# Fitting a minibinder to a charged, partly nonpolar surface

How can a small protein cover a nonpolar patch while accommodating the charges around it? The site here, on a putative transcriptional regulator from Bacillota, is largely helical, with leucines, a glycine and an alanine lying among acidic and basic side chains. Its partner is a minibinder of 90 residues.

Target sequence: MDTQMKKGILEMCILYRLKDKELYGYELMKSIRQVFPDVYEGSIYTILRRLNATGHTQITPKKSVTGPDRKYYSLTPAGLEYLGQMLAEWKEILDSVSALGIQI

Starting binder sequence: NRPPTPREVRREIDRAAFVFGEVVRHGTAAGLQSNKALVGEYLAILRAVVRDPEIRRLVAELERRLAEPDLDSRAFIRLLRELVRLLRAA

Co-folded model of the target and the binder:
């Protein structure tokens, strides 16, 4: 799969994991790697940093009893809108593939 | 300048259904308040592109309520849930 297409899919998956509640970055990264075992941790953290820099997520630091503060990620309204856009685009792709008679 | 194509209308319906659906699924006054501007934006988009009279009536009612200074979040979310149902059936 093309590297840029894979990055777009990962971005959508990360945002989808965040739609329900905020998540600790390590837990989020692990959940993505369970589905995409070939993806490097660094690649996921690079995507998380970009999503925060573009205003699609927000980070809430939370105190940890036994170590440094943990970064919890959540969707902003812009992030929710961006996720909706990506899901609609993927739906169009799937509808087009189906219209050609391709069944997956 | 041109009217939206059926595909463009379908895209906006799907986007609105997702956004509204997430607000409804969380179901809290805080969640609605955090997304109030986004909800208003998509209501205006639907008003511009959707012709179905039932959907149009519900959009107008929701826009009217959103403009009220004392928004009843519970009643608003209930109506928004009905709109999501209609959008997903479209």
């Amino acid at each position: 799969m093309d590297t840029q297409m894979k990055k777009g899919i990962l971005e959508m998956c990360i945002l989808y994991r965040l739609k329900d509640k905020e998540l600790y970055g390590y837990e989020l990264m692990k959940s993505i790697r369970q589905v995409f075992p070939d993806v490097y941790e660094g690649s996921i953290y690079t995507i998380l940093r970009r999503l925060n820099a573009t205003g699609h997520t927000q980070i809430t630091p939370k105190k940890s009893v036994t170590g440094p503060d943990r970064k919890y990620y959540s969707l902003t309204p812009a992030g929710l809108e961006y996720l909706g856009q990506m899901l609609a685009e993927w739906k169009e792709i799937l509808d087009s593939v189906s219209a050609l008679g391709i069944q997956i | 300048n041109r009217p939206p194509t059926p595909r463009e209308v379908r895209r906006e319906i799907d986007r609105a259904a997702f956004v509204f659906g997430e607000v409804v699924r969380h179901g809290t006054a805080a969640g609605l308040q955090s997304n109030k501007a986004l909800v208003g934006e998509y209501l205006a988009i639907l008003r511009a592109v959707v012709r179905d009279p039932e959907i149009r009536r519900l959009v107008a009612e929701l826009e009217r309520r959103l403009a009220e200074p004392d928004l009843d979040s519970r009643a608003f979310i209930r109506l928004l849930r009905e709109l999501v149902r209609l959008l997903r059936a479209a």

All structures and outcomes here reflect a computer model's view of the interface, with nothing measured in a laboratory. Each step makes one mutation in the best design so far and compares the variant with that design.

## Step 1: phenylalanine 18 to leucine

What happens when Phe18, on the binder's first helix, becomes leucine?

Prediction: The variant is predicted to bind worse. Phe18 rests against the target's Leu80, Leu83, Gly84 and Leu87, whereas the leucine variant cannot be placed reliably. A smaller, branched side chain may cover this patch less well than a flat ring. Phe18 stays.

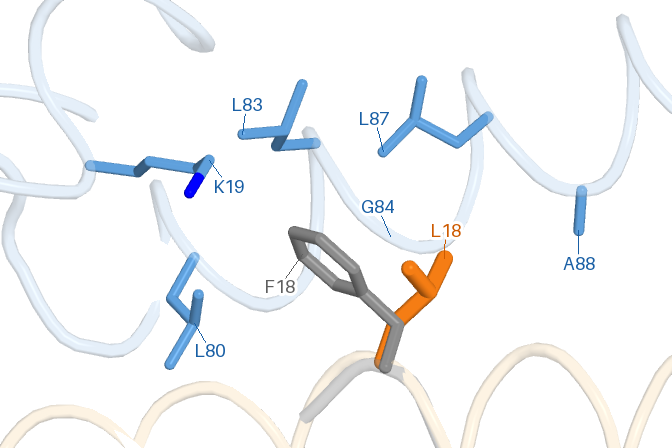
Phenylalanine 18 to leucine, overlaid on the earlier pose, with the old side chain gray, the new one orange and target residues, including Leu80, Gly84 and Leu87, blue. In every panel, a dashed line is a polar contact in that particular model; the discussion ignores those that don't recur across predictions.

## Step 2: arginine 15 to threonine

How does threonine compare with Arg15 on the same binder helix?

Prediction: Predicted affinity increases greatly. Arg15 lies against the target's Gln85, while Thr15 touches Gly84 as well. Elsewhere, binder Asp14 gains contact with target Ala88, and binder Val19 with target Leu80. The shorter side chain plausibly lets the helices settle closer together. Thr15 is carried forward.

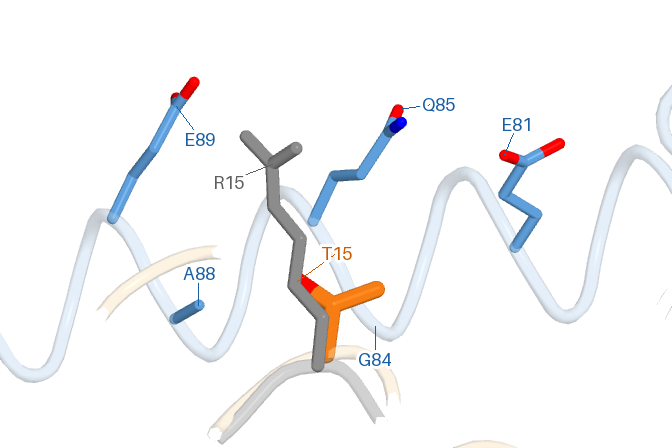
Arginine 15 to threonine, with target Gly84, Gln85 and Ala88.

## Step 3: phenylalanine 18 to tyrosine

What does adding a hydroxyl to the binder's Phe18 do?

Prediction: The mutation is expected to reduce affinity. Tyr18 still meets the target's Leu80, Leu83, Gly84 and Leu87, but loses the contact Phe18 now has with target Lys19. Binder Leu38 gains contact with target Leu80. The hydroxyl may be awkward to accommodate in this mostly nonpolar setting, and Phe18 remains.

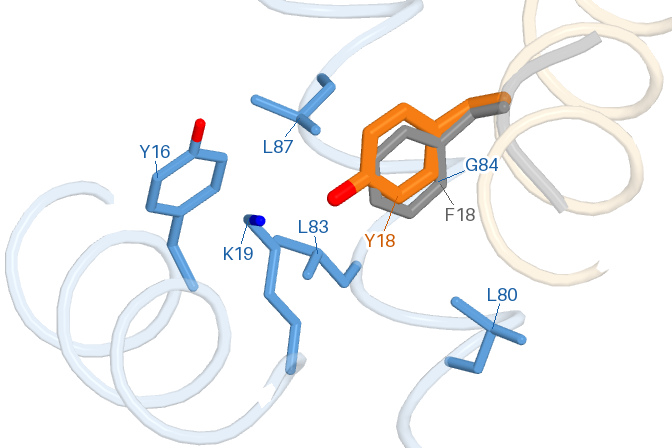
Phenylalanine 18 to tyrosine, among target Tyr16, Lys19, Leu80, Leu83, Gly84 and Leu87.

## Step 4: tyrosine 42 to glutamate

On the binder's second helix, what follows if Tyr42 becomes glutamate?

Prediction: This variant scores far below the best design so far. Tyr42 lies against the target's Glu81 and hydrogen bonds to it. With Glu42, no dependable arrangement emerges; losing the ring and bringing negative charges together are both likely costs.

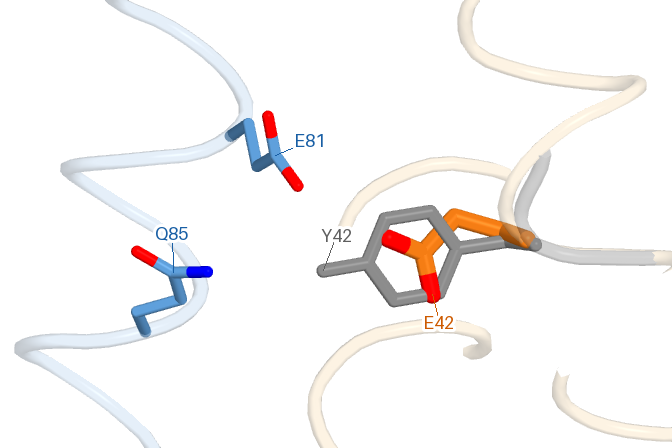
Tyrosine 42 to glutamate, overlaid on the earlier pose near target Glu81 and Gln85.

## Step 5: aspartate 14 to leucine

How does the binder fare with leucine replacing Asp14 on its first helix?

Prediction: It is predicted to bind much worse. Asp14 touches the target's Ala88, and the variant's placement is uncertain. That contact does not explain the result, since leucine ordinarily suits alanine. The acid may instead matter because target Lys91 is nearby.

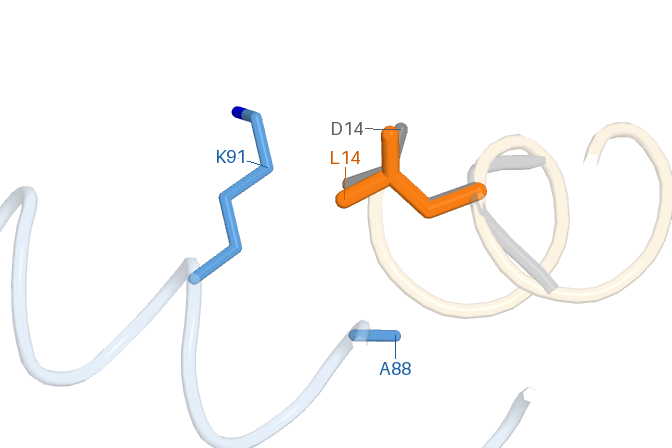
Aspartate 14 to leucine, set on the earlier pose beside target Ala88 and Lys91.

## Step 6: glutamate 41 to isoleucine

What if Glu41, on the binder's second helix, becomes isoleucine?

Prediction: Predicted affinity decreases sharply. Glu41 sits close to the target's Glu81, so removing its charge should relieve repulsion, yet the variant has no trustworthy pose. The contacts leave this unexplained, though the position may prefer a polar side chain.

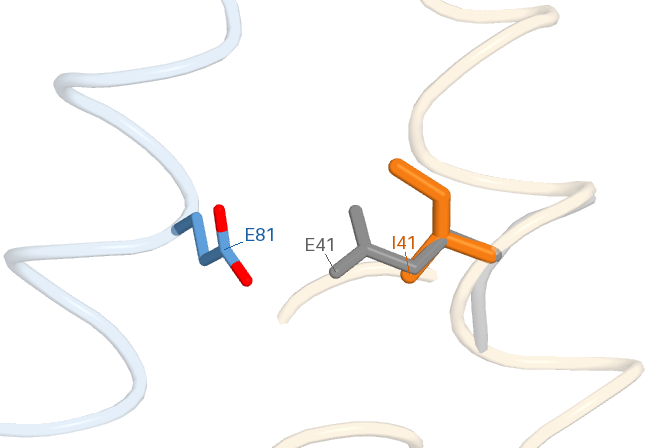
Glutamate 41 to isoleucine, superimposed on the earlier pose near target Glu81.

## Step 7: arginine 7 to leucine

What is the effect of leucine in place of Arg7, early in the binder's first helix?

Prediction: The mutation is expected to reduce affinity greatly. Arg7 rests against the target's Glu92 and forms a salt bridge, a close pairing of opposite charges. Leucine cannot supply that attraction, which may be why the model cannot place the variant with confidence.

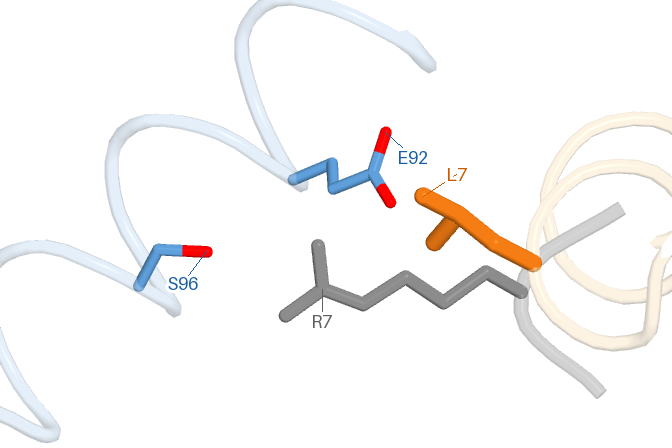
Arginine 7 to leucine, drawn on the earlier pose with target Glu92 and Ser96.

## Step 8: arginine 11 to tyrosine

One helical turn along, how does tyrosine compare with the binder's Arg11?

Prediction: Tyrosine scores far below arginine. Arg11 also forms a salt bridge with the target's Glu92, and the variant yields no reliable complex. Tyrosine can donate a hydrogen bond, but that seems a poor substitute for positive charge.

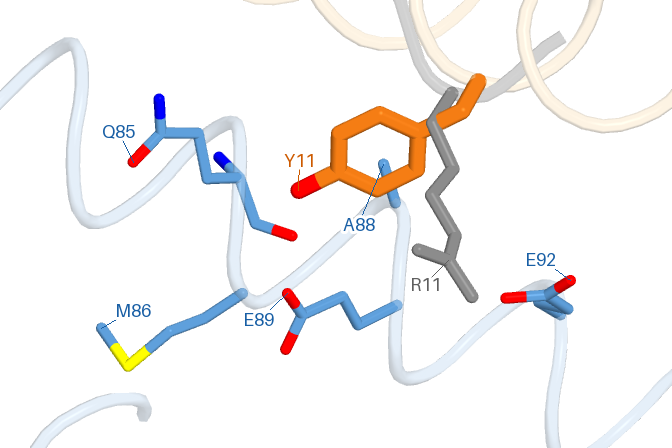
Arginine 11 to tyrosine, overlaid on the earlier pose near target Ala88, Glu89 and Glu92.

## Step 9: arginine 11 to leucine

What happens with leucine at the same binder position?

Prediction: The variant is predicted to bind far worse. Leucine cannot reproduce the salt bridge to target Glu92, and the binding arrangement is uncertain. Aromatic and aliphatic replacements fare alike, pointing to the lost charge as a shared cause.

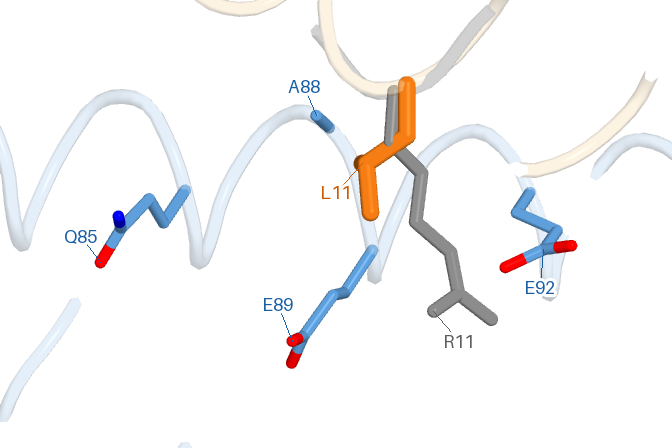
Arginine 11 to leucine, set on the earlier pose with target Gln85, Ala88, Glu89 and Glu92.

## Step 10: glutamate 41 to leucine

How does leucine fare in place of the binder's Glu41?

Prediction: Predicted affinity decreases steeply. The like charge beside target Glu81 is gone, but no convincing pose results. Leucine generally suits helices better than isoleucine does, so the trouble with both may be their nonpolar character.

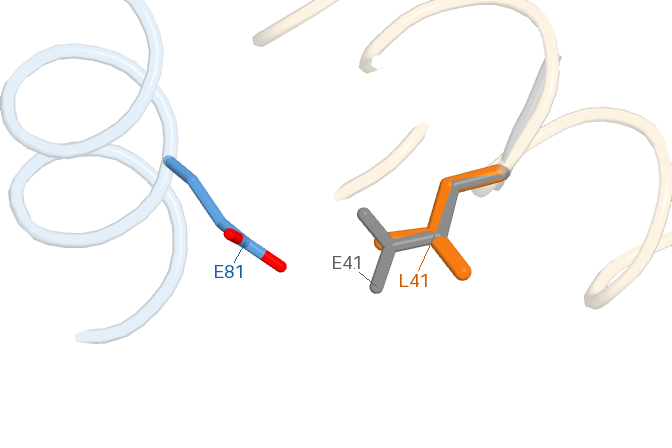
Glutamate 41 to leucine, drawn on the earlier pose beside target Glu81.

## Step 11: phenylalanine 18 to histidine

What follows when histidine's ring replaces that of the binder's Phe18?

Prediction: The variant scores far below the best design so far. Phe18 spans the target's Lys19 and the leucines around Gly84, while the contacts of His18 cannot be assigned reliably. A smaller, more polar ring probably matches this patch poorly.

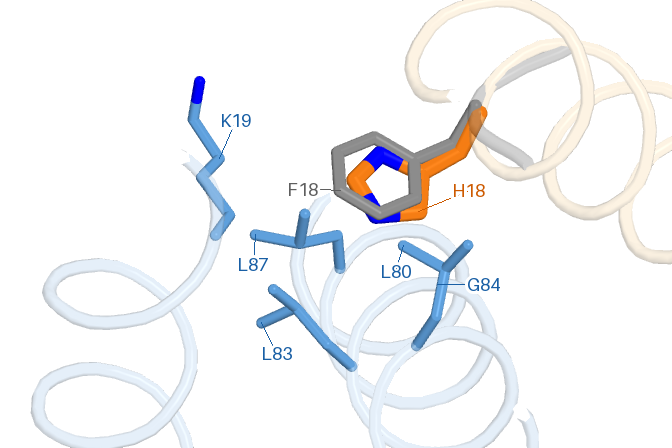
Phenylalanine 18 to histidine, superimposed on the earlier pose among target Lys19, Leu80, Leu83, Gly84 and Leu87.

## Step 12: arginine 7 to isoleucine

What does isoleucine do in place of the binder's Arg7?

Prediction: It is expected to reduce affinity severely. The charge that pairs with target Glu92 disappears, and the variant has no settled placement. Together with step 7, this suggests that nonpolar bulk cannot replace the salt bridge.

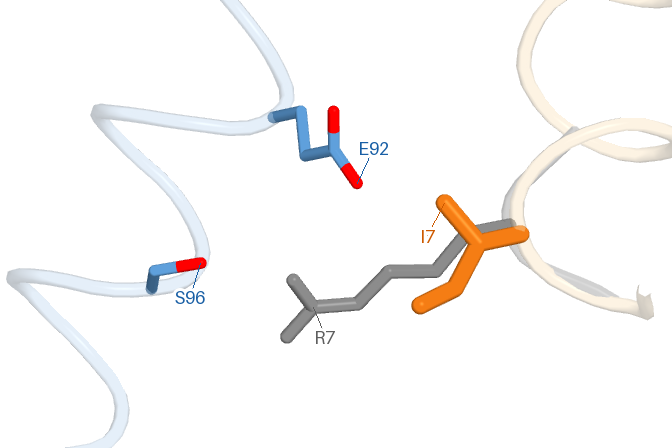
Arginine 7 to isoleucine, overlaid on the earlier pose near target Glu92 and Ser96.

## Step 13: tyrosine 42 to asparagine

How does asparagine compare with the binder's Tyr42?

Prediction: With asparagine, the design is predicted to bind much worse, and its pose is unreliable. Asparagine can form hydrogen bonds, but probably lacks the reach and broad surface with which tyrosine engages target Glu81. Because it is neutral, added negative charge cannot explain every loss here.

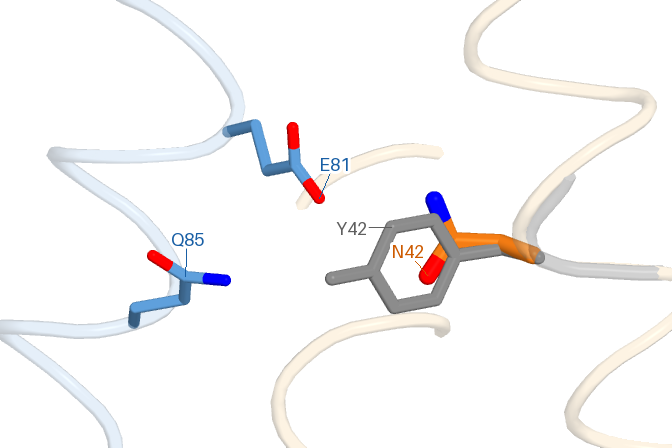
Tyrosine 42 to asparagine, set on the earlier pose with target Glu81 and Gln85.

## Step 14: arginine 11 to glutamate

What happens when the charge at binder position 11 is reversed?

Prediction: Predicted affinity decreases greatly. An acid replaces the salt-bridge partner of target Glu92, and the model finds no dependable complex. Repulsion may add to the lost attraction, although neutral replacements are also very costly. The best design so far still carries only the Thr15 mutation.

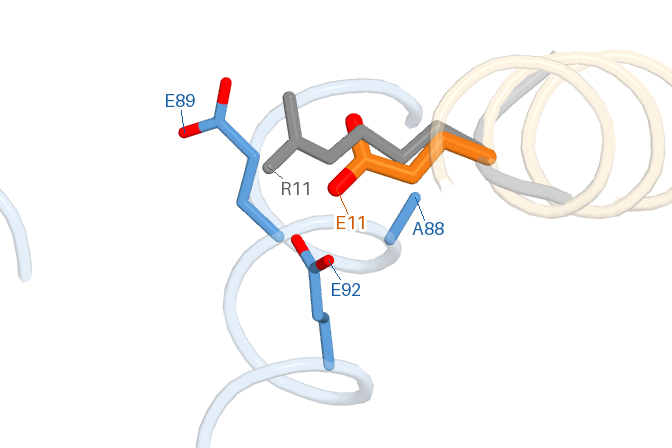
Arginine 11 to glutamate, drawn on the earlier pose near target Ala88, Glu89 and Glu92.

## Step 15: glutamate 41 to arginine

What happens when the charge at binder position 41 is reversed?

Prediction: The mutation is expected to enhance affinity. Where Glu41 faces a like charge on the target's Glu81, Arg41 forms a salt bridge with it. Isoleucine and leucine also remove the repulsion, so the benefit probably comes from adding attraction while keeping the position polar. Arg41 is carried forward.

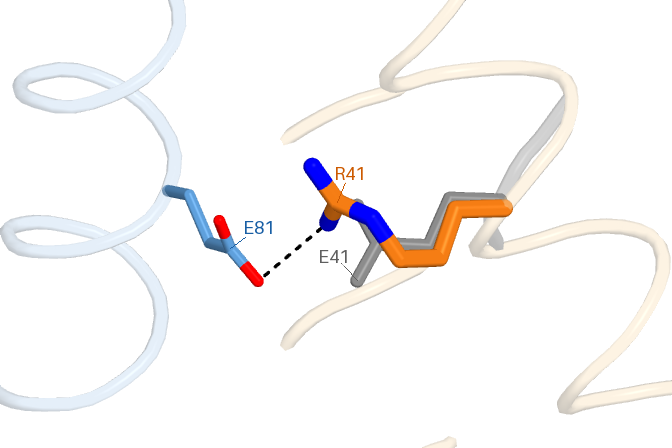
Glutamate 41 to arginine, beside target Glu81.

## Step 16: phenylalanine 18 to leucine

With Thr15 and Arg41 in the binder, how does leucine compare with Phe18?

Prediction: Leucine scores far below phenylalanine. Leu18 keeps contact with the target's Gly84 and Leu87 but no longer reaches Lys19, Leu80 or Leu83. Nearby, binder Glu22 comes to rest on target Lys19 and is no longer close to target Asp20, while binder Arg25 trades its salt bridge with Asp20 for simple contact. Reduced coverage of the patch is the likely main cost. Phe18 stays.

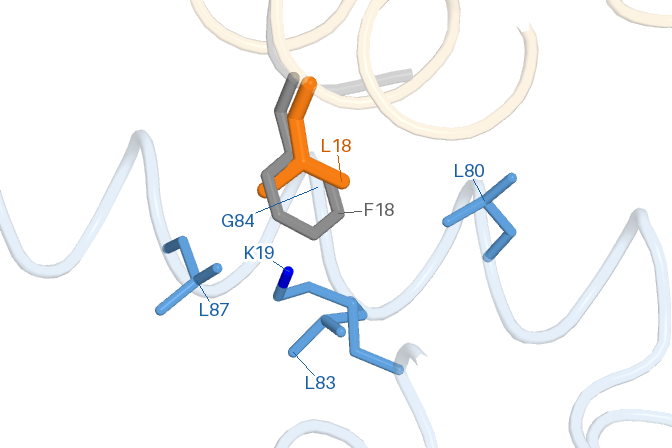
Phenylalanine 18 to leucine, among target Lys19, Leu80, Leu83, Gly84 and Leu87.

## Step 17: leucine 38 to alanine

What follows from shortening Leu38, on the binder's second helix, to alanine?

Prediction: The variant is predicted to bind far worse. Leu38 fits against the target's Pro77 and Glu81, whereas Ala38 only grazes Glu81. Binder Val19 also loses contact with target Leu80, suggesting that leucine's bulk supports the fit beyond its own position. Leu38 is retained.

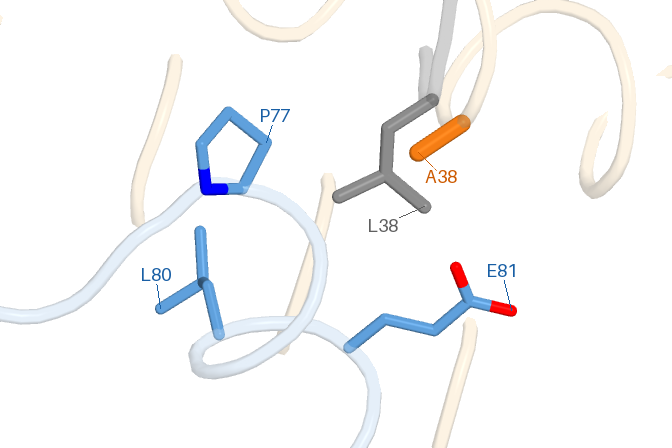
Leucine 38 to alanine, with target Pro77, Leu80 and Glu81.

## Step 18: serine 34 to lysine

What follows from replacing Ser34, on the same binder helix, with lysine?

Prediction: Predicted affinity increases. Ser34 only brushes the target's Pro77; Lys34 lies against it and hydrogen bonds to the backbone of target Leu75. Binder Glu22 gains packing against target Lys19, while binder Tyr42 loses a hydrogen bond to target Gln85. Lysine seems to suit this spot by combining a long carbon chain with a hydrogen-bonding tip. Lys34 is carried forward.

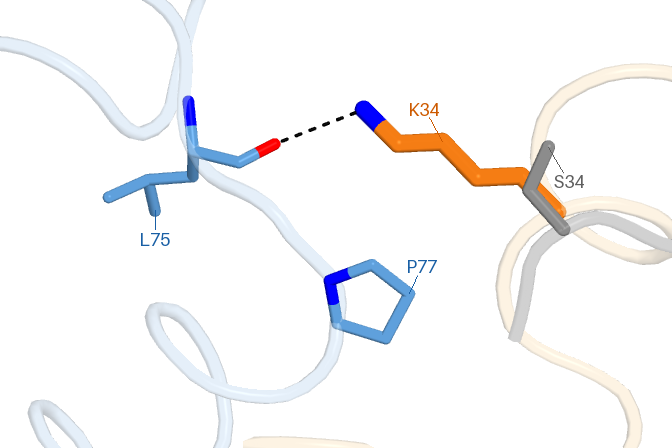
Serine 34 to lysine, with target Leu75 and Pro77.

## Step 19: tyrosine 42 to valine

How does the binder fare with valine replacing Tyr42?

Prediction: It scores far below the best design so far. Tyr42 offers target Glu81 both a ring surface and a hydrogen bond, and the valine variant cannot be positioned reliably. As with glutamate and asparagine, a shorter side chain apparently cannot provide that combination. Tyr42 remains.

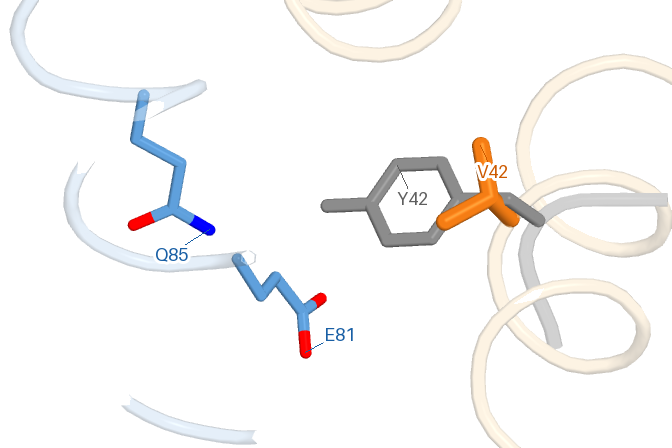
Tyrosine 42 to valine, overlaid on the earlier pose near target Glu81 and Gln85.

## The resulting design

The best design overall combines arginine 15 to threonine, glutamate 41 to arginine and serine 34 to lysine. It is predicted to bind far better than the starting design, and its interface is modelled with confidence.

Final binder sequence: NRPPTPREVRREIDTAAFVFGEVVRHGTAAGLQKNKALVGRYLAILRAVVRDPEIRRLVAELERRLAEPDLDSRAFIRLLRELVRLLRAA

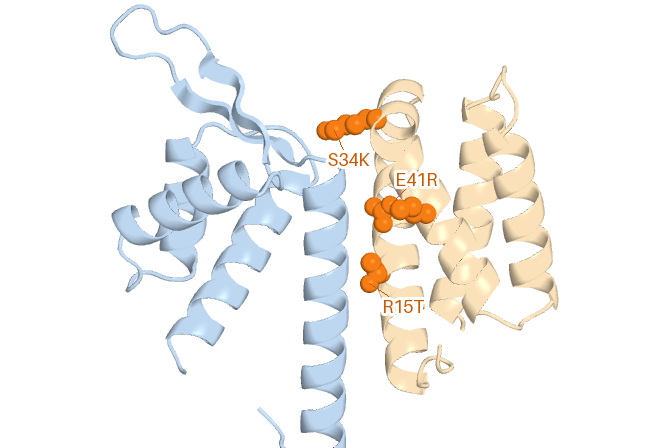
The whole final complex, with the target pale blue, the binder pale orange and the side chains that differ from the start as orange spheres.

## What this target wants from a binder

At the center, the predictions favor phenylalanine at binder position 18, covering the target's Lys19, Leu80, Leu83, Gly84 and Leu87. Beside it they favor a compact threonine at 15, which appears to let binder Asp14 and Val19 reach the surface.

Around that center, they favor complementary charges. Binder Arg7 and Arg11 pair with target Glu92, and binder Arg41 with target Glu81. In the final model, binder Asp14 also forms a salt bridge with target Lys91. Binder Glu22, Arg25 and His26 engage the target's Lys19 and Asp20, although no step tests them.

On the second helix, the predictions favor side chains with reach: lysine at 34 for the backbone of target Leu75, leucine at 38 against target Pro77, Leu80 and Glu81, and tyrosine at 42 for that same glutamate.

They disfavor smaller or more polar replacements for binder Phe18, shorter side chains at 38 and 42, an acid at 11, and nonpolar replacements for the charged residues at 7, 11, 14 and 41. Even where like charges face each other, as at position 41, the predictions favor supplying the opposite charge over making the position hydrophobic.